# Nanobody replacements against Immunity protein 22

The target was Immunity protein 22 from Pedobacter miscanthi, possibly a single domain of the full protein.

Target sequence: MKFENKLGKTMYISPTERMKVIHLWMGNTALDEKTYYEYFEQEEKISHFGRNIGLDEEYDEDMIGILPIFEKPVTVQEVLQKKVPIDISSISAAIKAAGQAGINTVNAVFYITDSSITVKEPHQADYNGLSYIGAFKSAL

The site took in the target's stretch from E61 to I66, the helix and loop from L80 to I88, the strand bearing Y111 and T113, the helical residue M19, and the chain end from S138 to L140. It mixed nonpolar side chains with charged ones such as D62, K82, K83 and D87.

The binder was a nanobody of 115 residues, with this starting sequence: QVQLQESGGGLVQPGGSLRLSCAASGSISSLWGIGWYRQPPGKQREWVATIFGGGTTNYADSVKGRFAISRDNAKNTVYLQMNDLKPEDTAVYYCNAWGATKESWGQGTQVTVSS

Numbering is sequential along each chain and follows no antibody scheme. All structures and outcomes here were computed, not measured, and real binding may differ.

## 1. T56N

The T56N mutant was compared with the starting design, and its predicted binding was judged about equivalent. In the binder's CDR2, T56 had only grazed the target's D87, I88 and A139. Asparagine formed a hydrogen bond to D87 and rested against A139. A surface hydrogen bond has to compete with water, which may be why this one brought no clear gain. The starting design remained the running best.

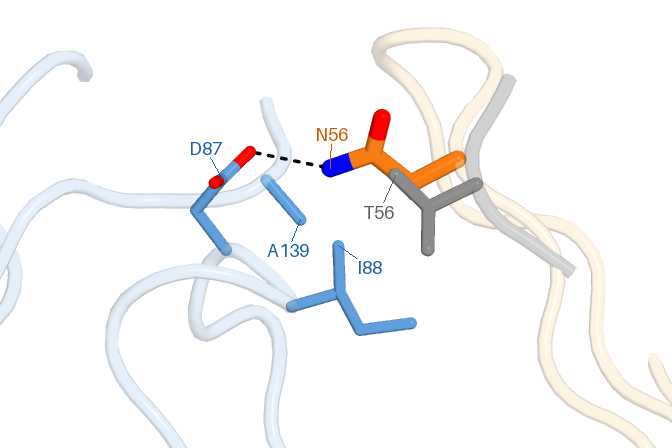
T56N beside target residues D87, I88 and A139, with the old side chain in gray, the new one in orange and the target's residues in blue. Dashes in these pictures mark polar contacts in a single prediction; the description keeps to bonds found in a majority of the models.

## 2. W32F

Against the target, W32F made for a far better predicted binder. W32, in CDR1, had lain against the target's M19, M63, I64, Y111 and L140, a largely hydrophobic patch. Phenylalanine kept all of these except M19, and the binder's W98 gained hydrogen bonds to the target's Y111 and K83 backbone. The smaller ring may have let CDR3 settle more favorably in this design. The mutant became the running best.

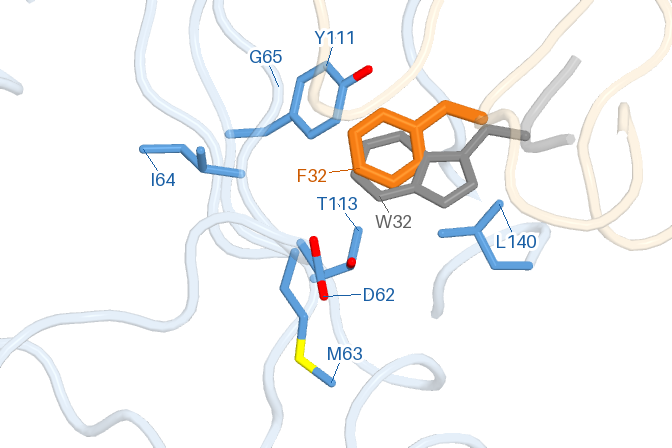
W32F among target residues M63, I64, Y111 and L140.

## 3. F32T

Once F32T was introduced, the nanobody was predicted to bind more weakly. Threonine touched the target's P85 but gave up the ring's contacts with M63, I64, Y111 and L140. The binder's W98 lost its bond to Y111, and its A100 moved from the target's D62 to I64 and the I66 backbone. The new contacts apparently could not make up for leaving the hydrophobic patch uncovered, and F32 was retained.

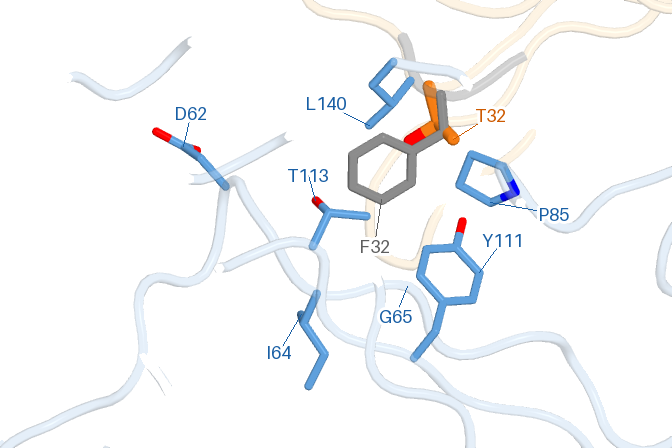
F32T with target residues I64, P85, Y111 and L140.

## 4. F32W and G99R

The mutant combining F32W and G99R was set against the running best, and its computed binding was judged better. The restored tryptophan covered the target's M19 and D62 as well as M63, I64, Y111 and L140. In CDR3, G99 had brushed the target's I64, whereas arginine lightly touched M19 and D62. The binder's F52 and T101 gained contacts with the target's Q81 and I66 respectively, though its W98 lost the bond to the K83 backbone.

A positive charge may suit the neighborhood of the acidic D62, although no salt bridge appeared. Both replacements were carried forward, leaving G99R as the only difference from the start.

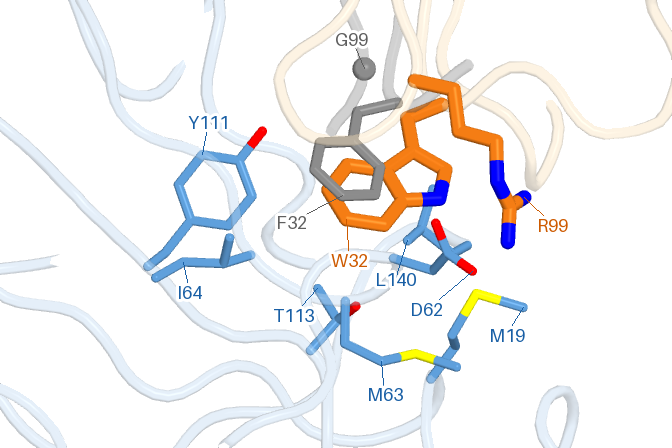
F32W and G99R with target residues M19, D62, M63, I64, Y111 and L140.

## 5. W32F

With R99 in place, W32F made for an essentially unchanged binder in the prediction. Phenylalanine held on to the target's M63, Y111 and L140 and let go of M19, D62 and I64, while the binder's R99 gained a hydrogen bond to the D62 backbone. Since either ring served about equally here, the preceding gain probably came from G99R. The value of a replacement evidently depended on the surrounding sequence. The running best kept W32.

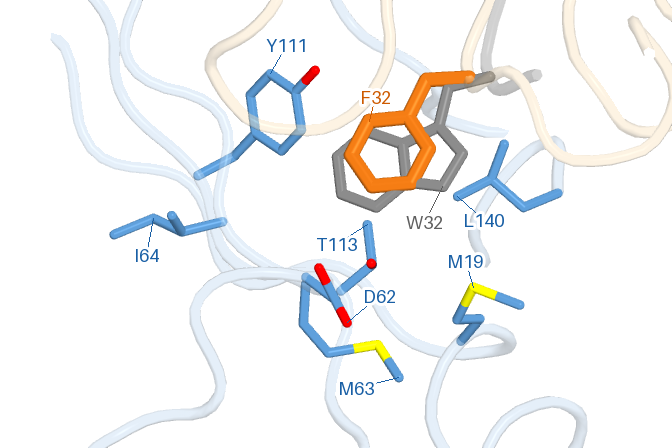
W32F alongside target residues M19, D62, M63, Y111 and L140.

## 6. A100G

Once A100G was introduced, the nanobody became a far weaker predicted binder. A100, in CDR3, had leaned on the target's D62, whereas glycine only skimmed I64 and G65. Farther away, the binder's W32, T50 and F52 lost their packing against the target's M19, K82 and Q81 respectively. Glycine both removes a methyl group and frees the backbone, so alanine may have helped hold the loop in shape. A100 stayed.

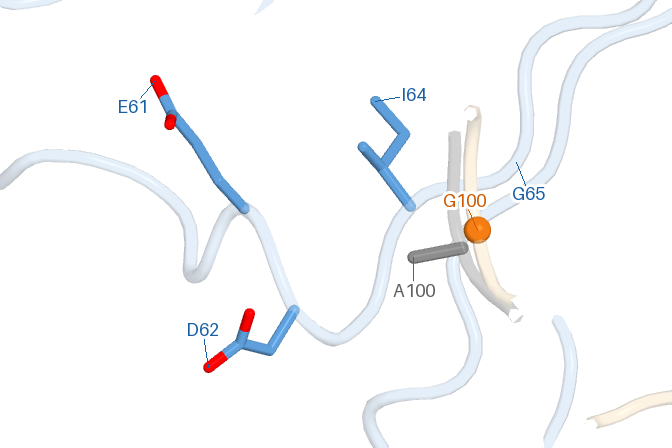
A100G near target residues E61, D62, I64 and G65.

## 7. T101W

The T101W mutant was weighed against the running best, and its predicted binding was far worse. T101, in CDR3, had touched the target's I66, and tryptophan reached F40 and I64 as well. However, the binder's T50 and F52 no longer sat snugly against the target's K82 and Q81. The bulky ring may have won its local contacts by shifting CDR2 out of position. The replacement was dropped.

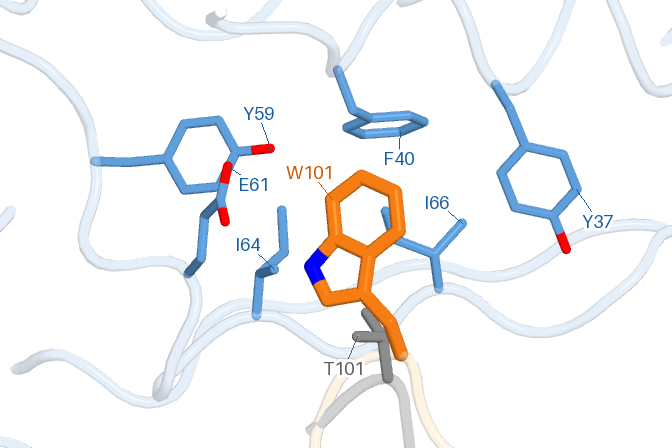
T101W with target residues F40, I64 and I66.

## 8. W32L

Against the target, W32L was expected to make for a far worse binder. Tryptophan had spanned the target's M19, D62, M63, I64, Y111 and L140, but the leucine mutant could not be placed reliably on the target. Leucine is hydrophobic but lacks a broad, flat ring, which suggested that nonpolar character alone was not enough for this patch. W32 was kept.

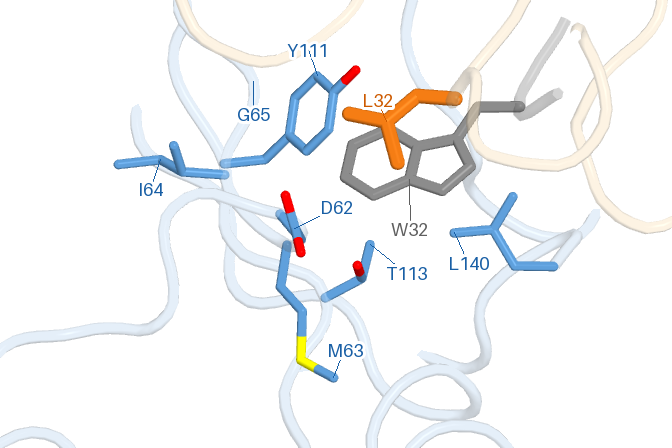
W32L and target residues M63, I64, Y111 and L140.

## 9. W32Y

With W32Y introduced, modelled binding became far weaker. Tyrosine stayed against the target's M63, Y111 and L140, lost M19 and I64, and hydrogen bonded to the backbone of D62 and M63. The binder's R99 also bonded to the D62 backbone, but its T50, F52 and N58 lost packing at the target's Q81 and K82.

Phenylalanine had been tolerated in the same background, so the hydroxyl was the likely cause. Satisfying it may have drawn the binder away from the helix. The running best was unchanged.

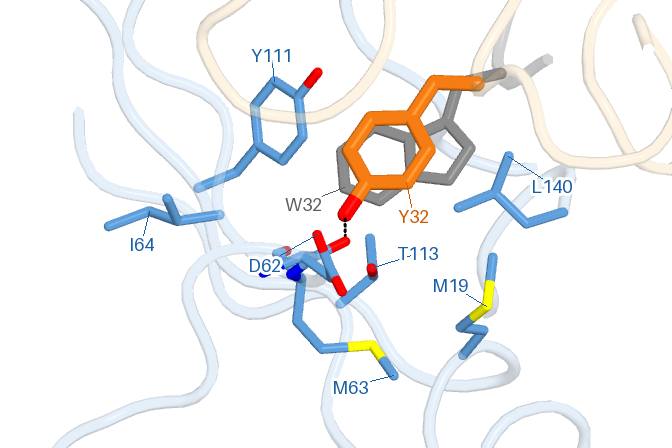
W32Y with target residues D62, M63, Y111 and L140.

## 10. G53W and R99S

The mutant carrying G53W and R99S was compared with the running best, and its computed binding was judged far worse. G53, in CDR2, had made slight contact with the target's A139 and L140, as had the binder's R99 with M19 and D62. No dependable bound arrangement emerged. Tryptophan may have crowded the target's chain end, or serine may have removed a useful charge, but the effects could not be separated. Neither replacement was kept.

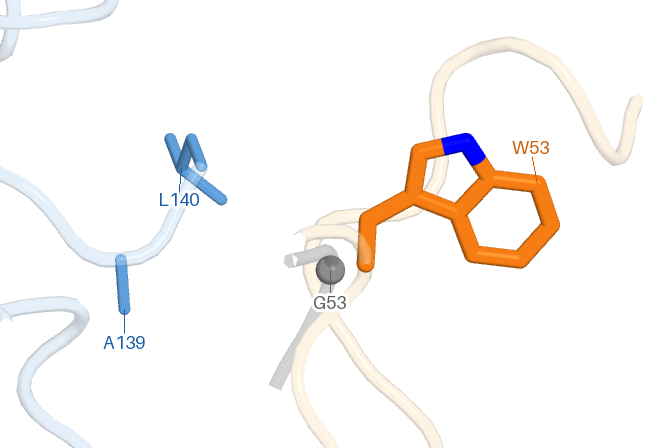
G53W next to target residues A139 and L140.

## 11. T50E

T50E made for a far worse predicted binder. T50, in CDR2, had nestled against the target's K82 and hydrogen bonded to its backbone. With glutamate, the binder's position on the target was uncertain. Although the target's lysines might seem to invite an acid, glutamate is longer than threonine and cannot replace its hydroxyl as a hydrogen bond donor, so it probably fitted poorly this close to the backbone. T50 remained.

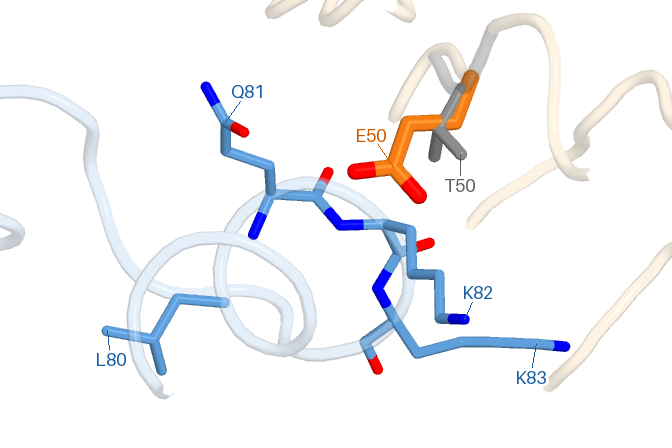
T50E laid onto the earlier design's pose, with target residues L80, Q81, K82 and K83.

## 12. F52D

Once F52D was introduced, the nanobody was expected to bind far more weakly. The ring of F52, in CDR2, had lain across the target's Q81, K83, V84, P85 and A139. The aspartate mutant gave no trustworthy model of the complex. A short, charged side chain would probably leave this nonpolar surface uncovered and be costly to shield from water. The running best kept F52.

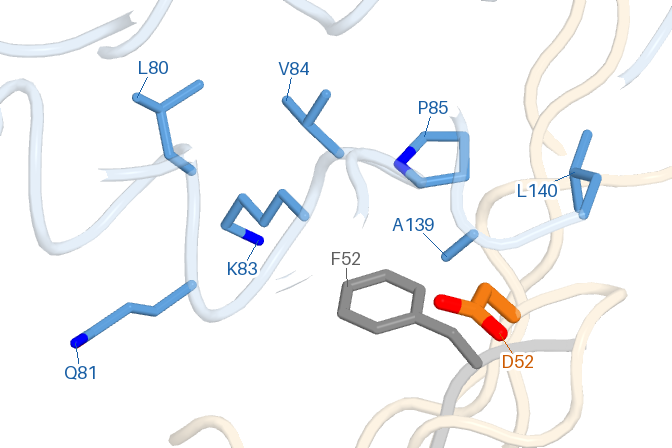
F52D among target residues Q81, K83, V84, P85 and A139.

## 13. W98Q

The W98Q mutant was assessed against the running best, and its predicted binding was far worse. W98, in CDR3, had pressed against the target's K83 and hydrogen bonded to Y111. How the glutamine mutant would sit could not be established. Glutamine can also donate a hydrogen bond, so the loss suggested a need for the indole's reach and its flat face along the lysine. The replacement was set aside.

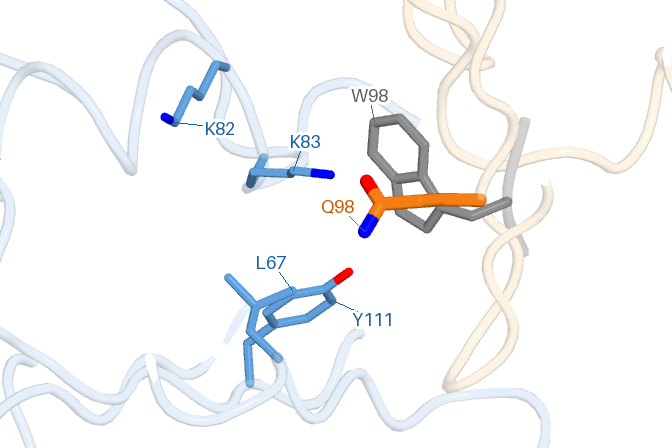
W98Q with target residues L67, K82, K83 and Y111.

## 14. G54N

Against the target, G54N made for a better predicted binder. G54, in CDR2, had offered only a hydrogen bond from its backbone to that of the target's A139. Asparagine preserved this, added a bond to D87, and settled against A139 and L140. The binder's G53 also gained a backbone bond with A139. The small amide appeared to suit an edge where an acid lay beside nonpolar residues. This mutant became the running best.

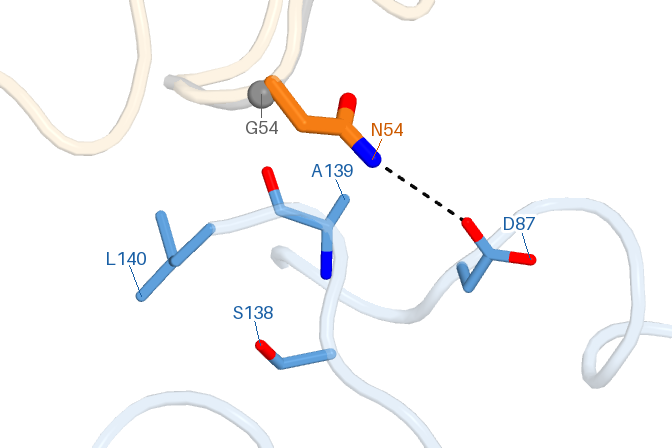
G54N beside target residues D87, S138, A139 and L140.

## 15. A100G and T101S

Once A100G and T101S were introduced together, predicted binding became weaker. In CDR3, glycine traded alanine's contact with the target's D62 for faint ones with I64, G65 and Y111. Serine exchanged threonine's packing against the target's I64 and I66 for a hydrogen bond to the I66 backbone, and the binder's F52 parted from the target's Q81. Each replacement removed a methyl group, and together they may have loosened the loop's fit. Neither was carried forward.

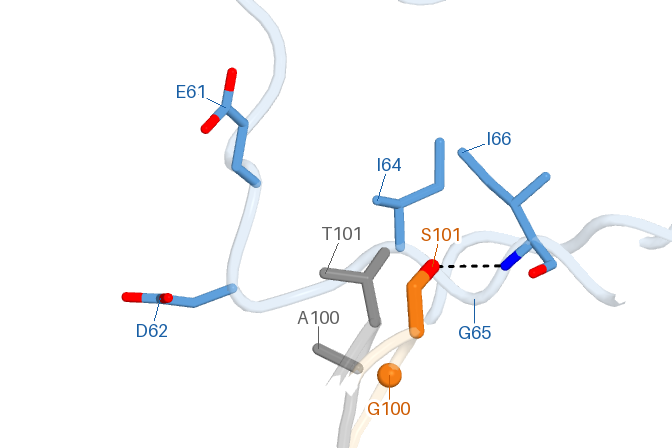
A100G and T101S with target residues D62, I64, G65 and I66.

## 16. A100G

The single A100G mutant was compared with the running best, and its modelled binding was judged far worse. Glycine again left the target's D62 and scarcely reached I64 and G65. The binder's W98 lost its bond to the target's Y111, and its T101 lost contact with I64. The drop exceeded that of the preceding pair, suggesting that glycine had caused the harm there and serine had partly offset it. A100 was retained.

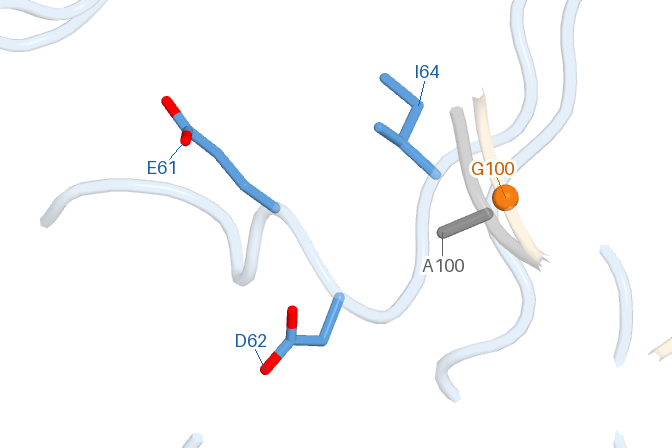
A100G alongside target residues E61, D62 and I64.

## 17. W32Y

With N54 present, W32Y made for a far worse binder in the prediction. Tyrosine bonded to the target's D62 backbone and touched M63, Y111 and L140, but lacked tryptophan's contacts with M19 and I64. The binder's T50 and F52 lost packing at the target's K82 and Q81, and its N54 lost the bond to D87. As before, a new polar contact in CDR1 seemed to come at the expense of CDR2. W32 stayed.

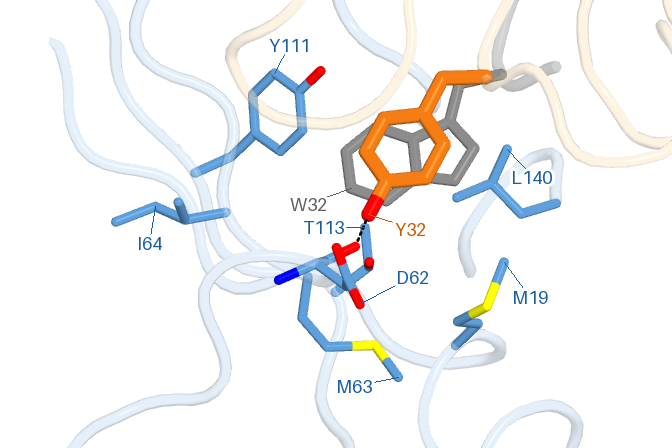
W32Y among target residues M19, D62, M63, I64, Y111 and L140.

## 18. T50E

Once T50E was introduced alongside N54, the nanobody became a far weaker predicted binder. Threonine had still been tucked against the target's K82 and bonded to its backbone, and the glutamate mutant again had no reliable placement. The added contacts elsewhere in CDR2 apparently could not compensate for a long, charged side chain here. The running best stood.

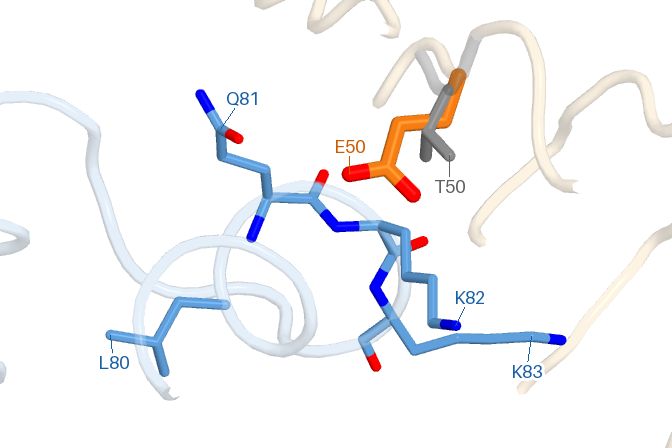
T50E superimposed on the earlier design's pose, near target residues L80, Q81, K82 and K83.

## The final design and what the target favored

The overall best was mutant 14, which differed from the start by G54N and G99R. It was predicted to bind far better than the starting design, and its interface was modelled with confidence.

Final sequence: QVQLQESGGGLVQPGGSLRLSCAASGSISSLWGIGWYRQPPGKQREWVATIFGNGTTNYADSVKGRFAISRDNAKNTVYLQMNDLKPEDTAVYYCNAWRATKESWGQGTQVTVSS

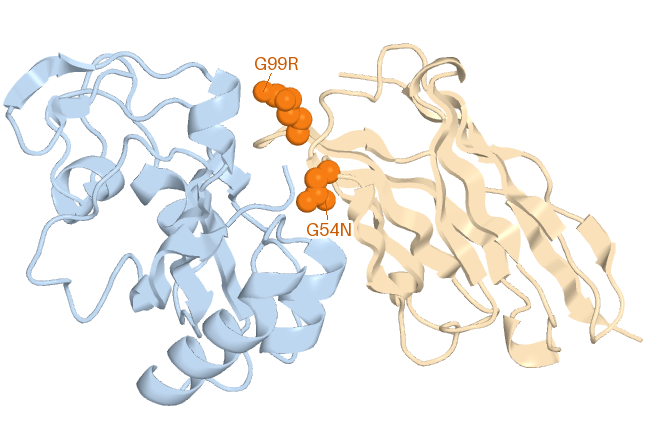
The whole final complex, with the target in pale blue, the binder in pale orange and the side chains that differ from the start as orange spheres.

The predictions favored an interface carried by aromatic binder residues: tryptophan or phenylalanine at 32 over the target's M63, Y111 and L140, phenylalanine at 52 over V84 and P85, and tryptophan at 98 between K83 and Y111. The binder's W47, N58, N96 and E103 also engaged the target's Q81 to K83, with E103 forming a salt bridge to K83, but none was varied.

Around that core, they favored compact polar side chains in CDR2, with threonine at 50 for the target's K82 backbone and asparagine at 54 for D87 and the chain end. In CDR3 they favored arginine at 99 near the target's D62, though its light contacts did not fully explain the benefit, followed by alanine at 100 and threonine at 101.

The predictions disfavored acids at binder positions 50 and 52, threonine, leucine or tyrosine at 32, glutamine at 98, glycine at 100, tryptophan at 101, and G53W paired with R99S. They also argued against gaining a local contact at the cost of CDR2's fit against the target's helix at Q81 and K82.